Scientist: How can a binder cover a patch of leucine, isoleucine and aromatic side chains while satisfying the exposed backbone and acidic groups around it? That is the problem at this site on a HigA family addiction module antidote protein from Pseudomonadota.

The target sequence is: MSREVALVHPGEILLKDWLEPLGISQYALANAIGVPRRRINEIVRGQRAISADTATRLGAFFDVDAQGWLALQAWGIG

The starting minibinder, of 78 residues, is: SPTEAVKEFFKENPRLRNAFVRAVNGPEGEEENSEYNKGYPPLTKEEALEIFKETREEHGDSPAALRAISMAEKALAQ

In silico complex, binder last:
């Protein structure tokens, strides 16, 4: 294991920086991007990695580059 | 950031935020806001869509307004 204690999981970024400020529920996000609700819950809890497919769908929904989600995932796993 | 711009726009445009939350989270979904929806009656989907139409007419040159509407429309398309 090579991760520092202060590292922030990508799921925490999704929850605190995107969902909560805009008032989007985890359920609504899952429906909007076409993934199971459980997947979004596990991601925001730090129990599941953001796959390339999920990152692409997040990017399309928020109208941002999917590369940012993938970079956060790679950094957080490292 | 784009998210911060939408958040700031919502503070000054509580009808748009209410419509956004209704469109994205659905009629039974949890609302991630508290201050914007206090005292407002529940919206129907049709009322939310009318608010988006009005917002485009009144604030069509606002990137934040258009981004909020875009996210809501993507959520509704699912």
């Amino acid at each position: 294991m090579s991760r520092e204690v202060a590292l922030v999981h990508p799921g925490e970024i999704l929850l605190k920086d995107w969902l909560e400020p805009l008032g989007i529920s985890q359920y609504a996000l899952a429906n909007a991007i076409g993934v199971p609700r459980r997947r979004i819950n596990e991601i925001v809890r730090g129990q599941r990695a953001i796959s390339a497919d999920t990152a692409t769908r997040l990017g399309a929904f928020f109208d941002v580059d999917a590369q940012g989600w993938l970079a956060l995932q790679a950094w957080g796993i490292g | 950031s784009p998210t911060e711009a939408v958040k700031e726009f919502f503070k000054e445009n509580p009808r748009l935020r209410n419509a956004f939350v209704r469109a994205v989270n659905g009629p039974e979904g949890e609302e991630e806001n508290s201050e914007y929806n206090k005292g407002y009656p529940p919206l129907t989907k049709e009322e939310a869509l009318e608010i988006f139409k009005e917002t485009r007419e009144e604030h069509g040159d606002s990137p934040a307004a258009l981004r909020a509407i875009s996210m809501a429309e993507k959520a509704l398309a699912q």

Colleague: Every structure and effect here is predicted, and none is measured. Initially, binder T3, V6, K7, F20 and V24 cover target P21, L22 and I24, while binder N25 hydrogen-bonds to target G23 and S25. Binder R67, M71 and K74, on helix 4, meet target A60 through D63, and binder Q78 reaches target N31 and A32. Each step is compared with the incumbent, the best design so far.

Scientist: Binder V21, on helix 2, grazes target L22 and G23, while R67 hydrogen-bonds to the backbone of target F62 and D63. Is predicted binding lower or higher after V21R/R67W?

Colleague: Higher, so this becomes the incumbent. R21 rests against target G23. W67 keeps the bond to target F62 and lies against target W18 and F62. An indole plausibly suits these aromatic neighbours, though neither substitution is tested alone.

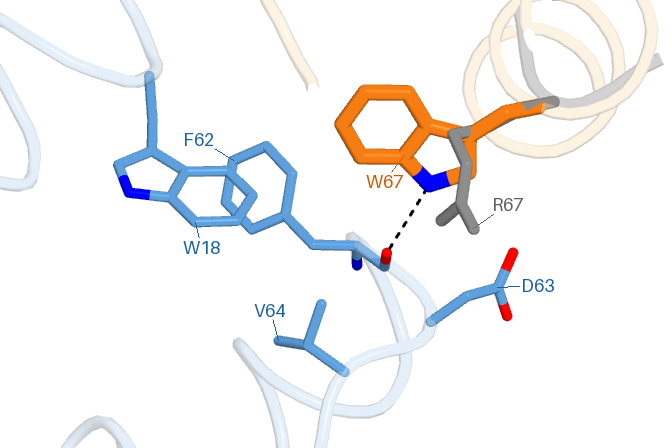
R67W near target W18, F62, D63 and V64, with the old side chain gray, the new one orange and target residues blue. These views use one predicted model apiece and draw its polar contacts as dashes; the text counts only contacts that most of the models share.

Scientist: Binder R17, on helix 2, and E30, in a loop, have no lasting target contact. Is predicted binding impaired by R17H/E30A?

Colleague: Yes, impaired, so the incumbent stays. H17 touches target L22 and bonds to its backbone, while A30 stays clear. However, binder T3, W67 and M71 lose contacts with target D17, W18 and L22 respectively, which may outweigh the gain.

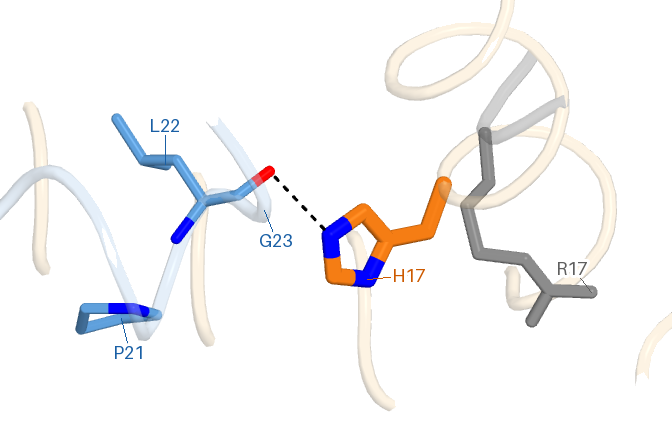
R17H near target P21, L22 and G23.

Scientist: Binder K7, on helix 1, touches target P21, N18 on helix 2 has no regular partner, and W67 covers target W18 and F62. Does K7R/N18Q/W67R make a weaker binder?

Colleague: Yes, weaker in the prediction, and it is dropped. R7 still meets target P21, and Q18 remains unengaged. R67 forms a salt bridge with target D63 but gives up the aromatic packing, which may be worth more.

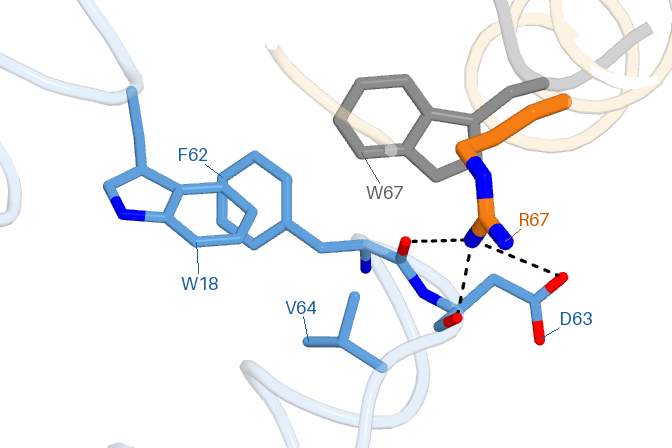
W67R near target W18, F62, D63 and V64.

Scientist: Binder loop residues P27 and E28 make no steady contact. What is your best estimate: does P27E/E28L strengthen, weaken or preserve binding?

Colleague: It strengthens it, by this estimate, and both are carried forward. Neither new residue engages the target. Elsewhere, binder Y36 gains target I24 and S25, binder R21 bonds to target L22's backbone, and binder V24 leaves target I24. The effect may be indirect, through the loop's shape.

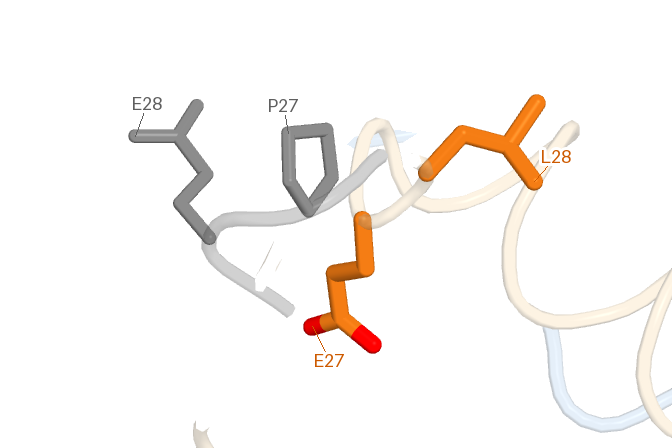
P27E/E28L, with the old binder laid onto the new pose and no target residue close enough to draw.

Scientist: Binder R21 contacts target L22 and G23, and M71 nestles among target L22, F61 and F62. Is R21L/M71L an improvement?

Colleague: No, predicted binding is about the same, and the incumbent stands. L21 keeps target G23, and L71 keeps both phenylalanines. Their lost contacts with target L22 seem dispensable here, unless other changes compensate.

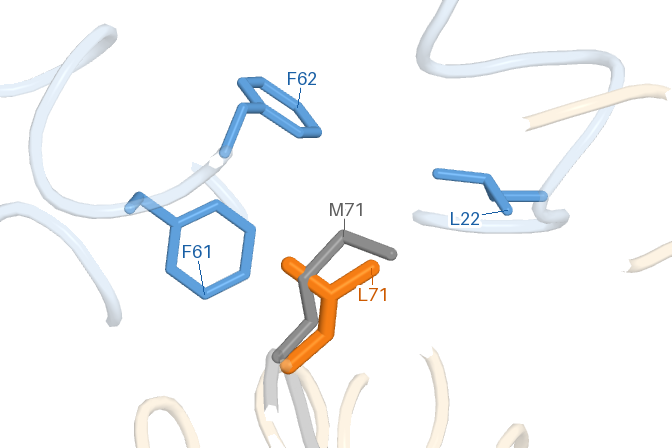
M71L near target L22, F61 and F62.

Scientist: Binder N25, on helix 2, hydrogen-bonds to target G23 and S25, and M71 touches target L22, F61 and F62. Which direction does predicted binding move with N25Y/M71F?

Colleague: Sharply downward, so the pair is rejected. No reliable bound arrangement emerges, leaving the new contacts unknown. Tyrosine may fail to reproduce the small amide's hydrogen bonds, and either ring could crowd the interface.

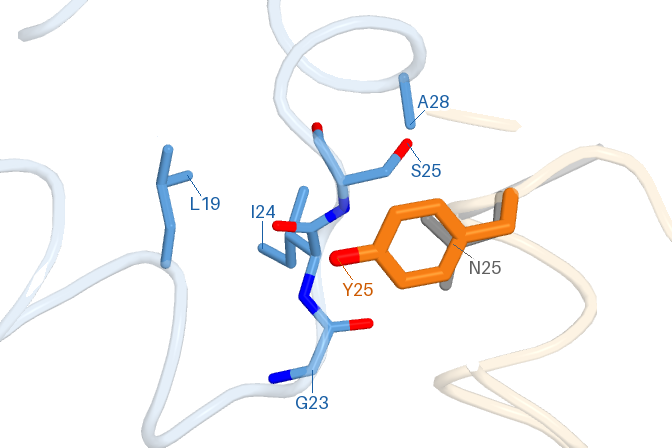
N25Y laid onto the earlier design's pose, near target L19, G23, I24, S25 and A28.

Scientist: Binder P2, just before helix 1, brushes target W18, and V6 sits against target L22. Is predicted binding lower or higher after P2V/V6F?

Colleague: Much lower, and the incumbent stays. The binder cannot be placed with confidence. Phenylalanine may be too large for valine's space, though losing the proline could also matter.

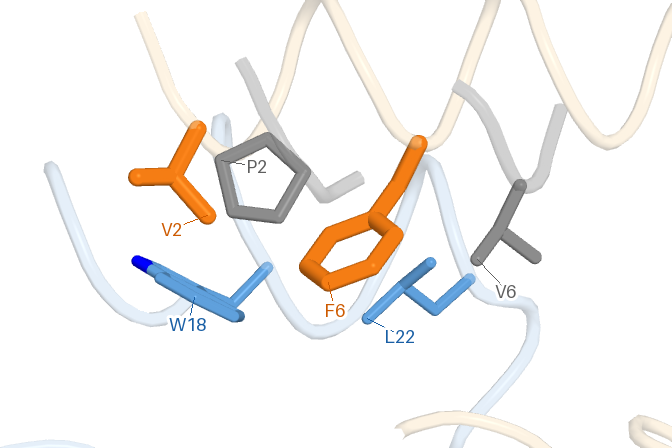
P2V/V6F near target W18 and L22.

Scientist: Binder K74 bonds to the backbone of target A60 and F61, leans on that phenylalanine and forms a salt bridge with target D63. The binder's terminal Q78 touches target N31. Is binding impaired by K74E/Q78L?

Colleague: Yes, severely in the prediction, so neither is kept. The complex is too uncertain to read. Glutamate cannot donate hydrogen bonds to backbone carbonyls and might repel target D63, but Q78L's share is unknown.

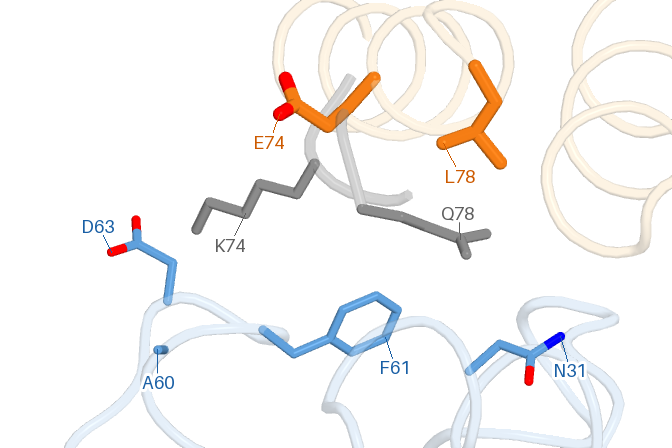
K74E/Q78L near target N31, A60, F61 and D63.

Scientist: Binder Y36, in a loop, covers target G23, I24 and S25. R21 meets target L22 and G23, and K74 holds target A60, F61 and D63. Does R21K/Y36M/K74R make a weaker binder?

Colleague: Yes, far weaker as modelled, with no dependable placement, and it is set aside. Both positive charges survive, so losing the tyrosine ring is a reasonable suspect, although nothing isolates it.

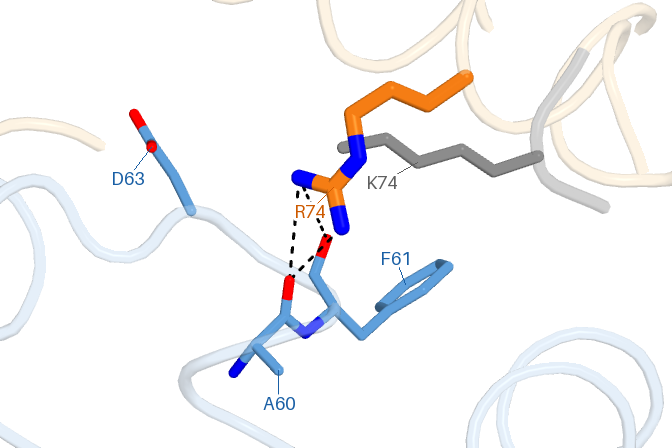
K74R near target A60, F61 and D63.

Scientist: Y36K/K74Y replaces the binder's ring over target G23 to S25 and its lysine beside target A60, F61 and D63. Would you estimate that it strengthens, weakens or preserves binding?

Colleague: It weakens it greatly, by this estimate, and the incumbent holds. There is no trustworthy structure to inspect. Losing the flat ring at 36, the positive charge at 74, or both could account for it.

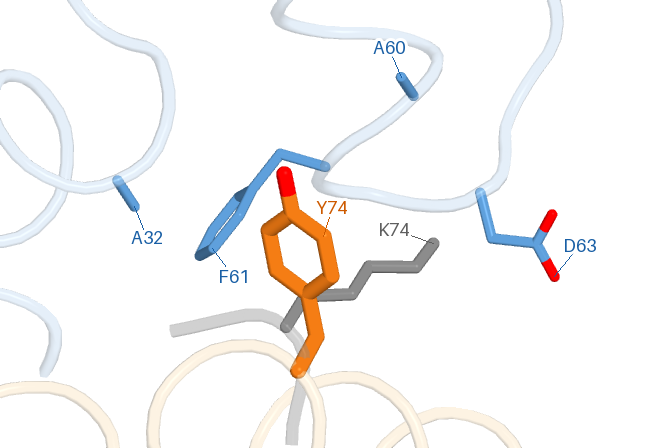
K74Y near target A32, A60, F61 and D63.

Scientist: Binder T3, on helix 1, bonds to target D17's backbone and fits against target W18 and L22. Q78 touches target N31. Does T3K/Q78S improve binding?

Colleague: No, a large regression is predicted, and it is discarded. The binding geometry is unresolved. A long, charged lysine probably cannot copy threonine's compact mix of hydroxyl and methyl groups, and serine may shorten the tail's reach.

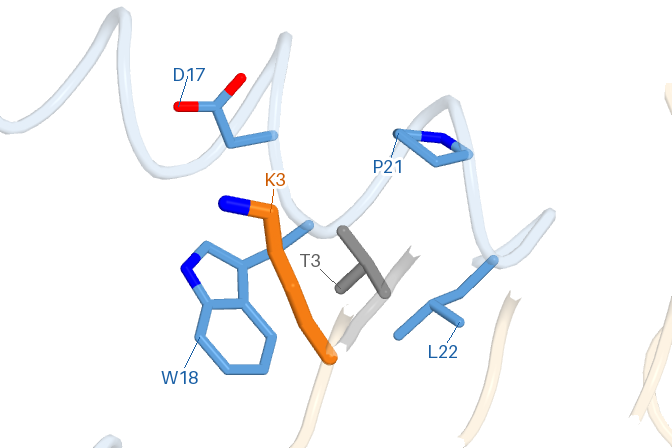
T3K near target D17, W18, P21 and L22.

Scientist: Binder K7 touches target P21, R21 meets target L22 and G23, and A75, on helix 4, skims target A32 and F61. Which way does predicted binding move with K7R/R21E/A75F?

Colleague: Steeply downward, so none is retained. R7 keeps target P21, and F75 spreads over target I24, A28, A32 and F61. E21 keeps target G23 but loses the backbone bond, and binder Y36 loses target I24 and S25. The new ring may displace that tyrosine, or the new acid may be unwelcome near target E20.

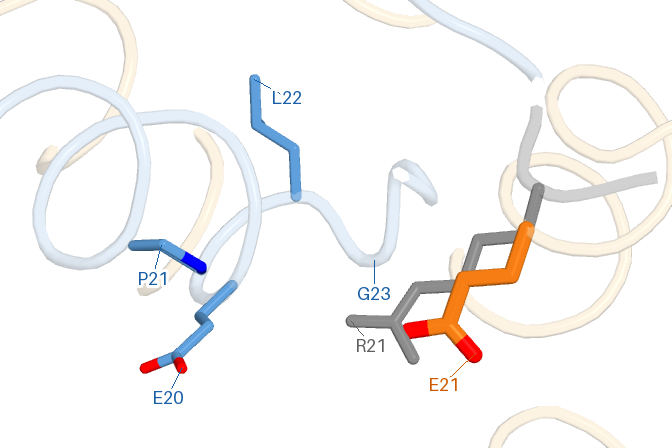
R21E near target E20, P21, L22 and G23.

Scientist: Binder V6 touches target L22, R21 meets target L22 and G23, and W67 now spans target W18, L22, F62 and D63. Is predicted binding lower or higher after V6L/R21I/W67F?

Colleague: Far lower, with no convincing complex, and the incumbent remains. Phenylalanine lacks the indole NH that can bond to target F62's backbone, and leucine may crowd position 6. The substitutions' effects cannot be separated.

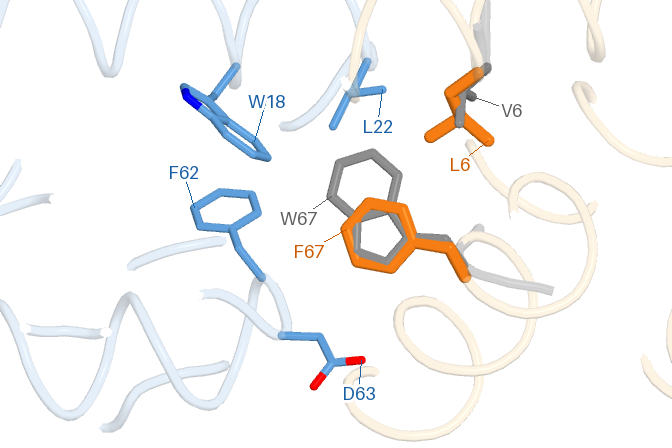
V6L/W67F near target W18, L22, F62 and D63.

Scientist: Binder S70, on helix 4, hydrogen-bonds to target D63, and R21 to target L22's backbone. Is predicted binding impaired by R21Q/S70E?

Colleague: Yes, heavily, so the pair is dropped. Q21 preserves the backbone bond and touches target L22 and G23, whereas E70 has no stable partner. Binder Y36, W67 and M71 also shed contacts. Repulsion between E70 and target D63 is one plausible cause.

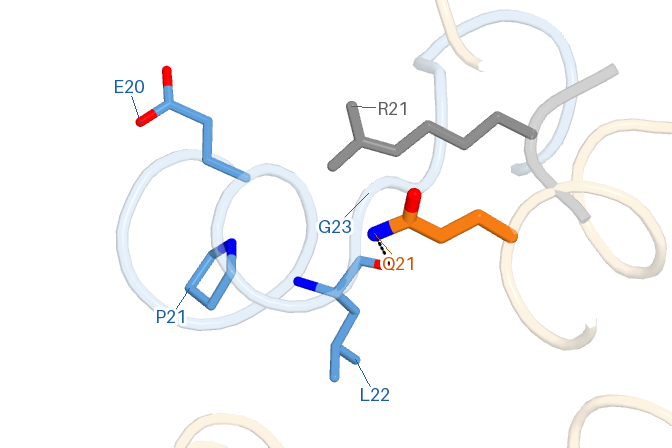
R21Q near target E20, P21, L22 and G23.

Scientist: Binder T3 bonds to target D17, N25 to target G23 and S25, and W67 to target F62, amid hydrophobic packing. Does T3L/N25S/W67A make a weaker binder?

Colleague: Yes, much weaker by prediction, and it goes no further. Its position on the target is uncertain. Leucine and alanine side chains cannot hydrogen-bond and serine is shorter than asparagine, so several anchors probably suffer together.

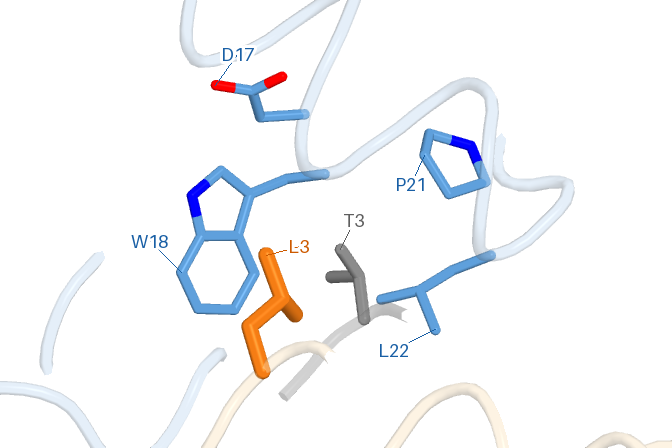
T3L near target D17, W18, P21 and L22.

Scientist: Binder Y36 lies across target G23, I24 and S25, and S70 bonds to target D63. By your estimate, does Y36E/S70A strengthen, weaken or preserve binding?

Colleague: It is expected to weaken it greatly, leaving the incumbent in place. No clear binding mode appears. Glutamate is probably a poor replacement for a broad aromatic surface, and alanine also removes a hydroxyl.

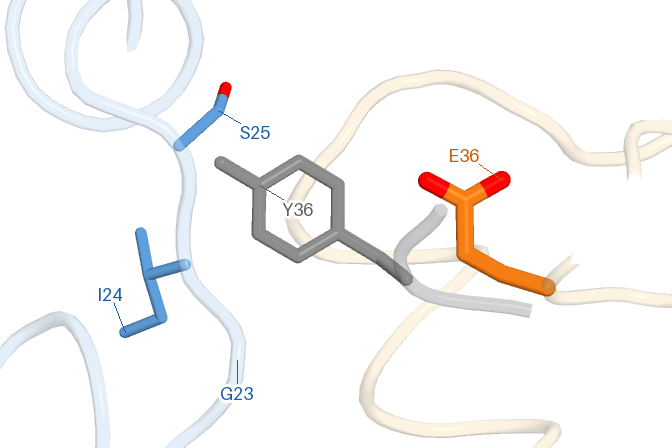
Y36E laid onto the earlier design's pose, near target G23, I24 and S25.

Scientist: Binder P2 grazes target W18, K74 engages target A60, F61 and D63, and Q78 touches target N31. Does P2N/K74R/Q78T represent an improvement?

Colleague: Yes, a predicted improvement, and it becomes the incumbent. N2 has no persistent contact, R74 bonds to target F61's backbone, and T78 rests on target A32. Binder positions 67, 70 and 74 all lose contact with target D63, so those interactions appear optional. The contacts do not explain the gain.

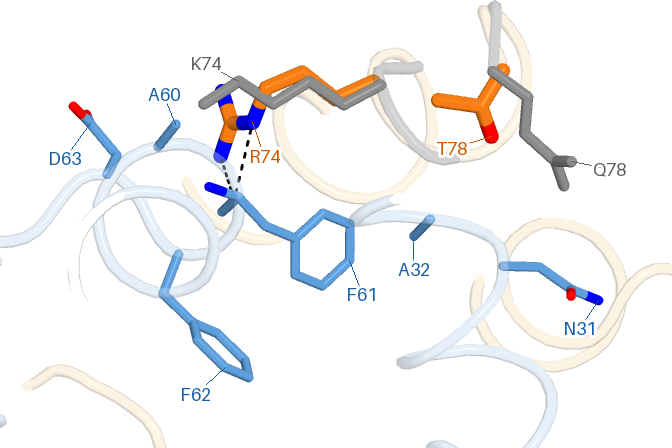
K74R/Q78T near target N31, A32, A60, F61, F62 and D63.

Scientist: Which design is best overall?

Colleague: This incumbent, carrying P2N/V21R/P27E/E28L/R67W/K74R/Q78T. It is predicted to bind far better than the start, with a confidently modelled interface.

Its sequence is: SNTEAVKEFFKENPRLRNAFRRAVNGELGEEENSEYNKGYPPLTKEEALEIFKETREEHGDSPAALWAISMAERALAT

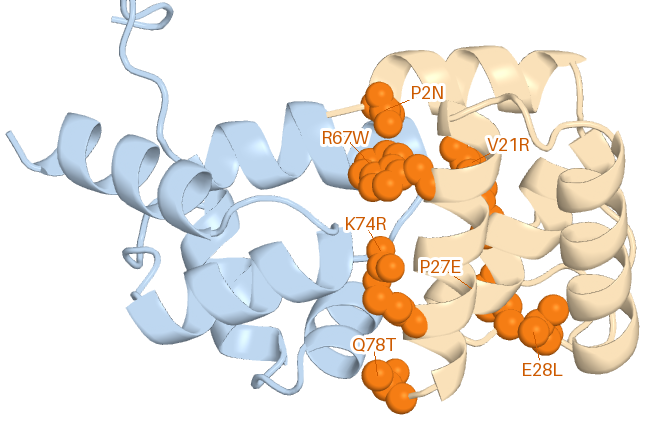
The whole final complex, with the target pale blue, the binder pale orange and side chains that differ from the start as orange spheres.

Scientist: What does this target want from a binder?

Colleague: The predictions favor hydrophobic cover edged with hydrogen bonds to the target's backbone. Binder V6, F20, V24, W67, M71 and A75 cover target W18, L22, I24, F61 and F62, with tryptophan at 67 supplying both a ring and a donor. Compact polar T3 and N25 and a positively charged donor at 74 engage the backbone, while aromatic Y36 covers the target loop from G23 to S25. Leucines at binder 21 and 71 are tolerated together, and loop residues outside the interface can matter.

The predictions disfavor variants that enlarge binder V6 or A75, replace T3, N25, Y36 or W67, or put acids at 21, 70 or 74, near the target's own carboxylates. Because those substitutions all come in combinations, each positional preference remains an inference.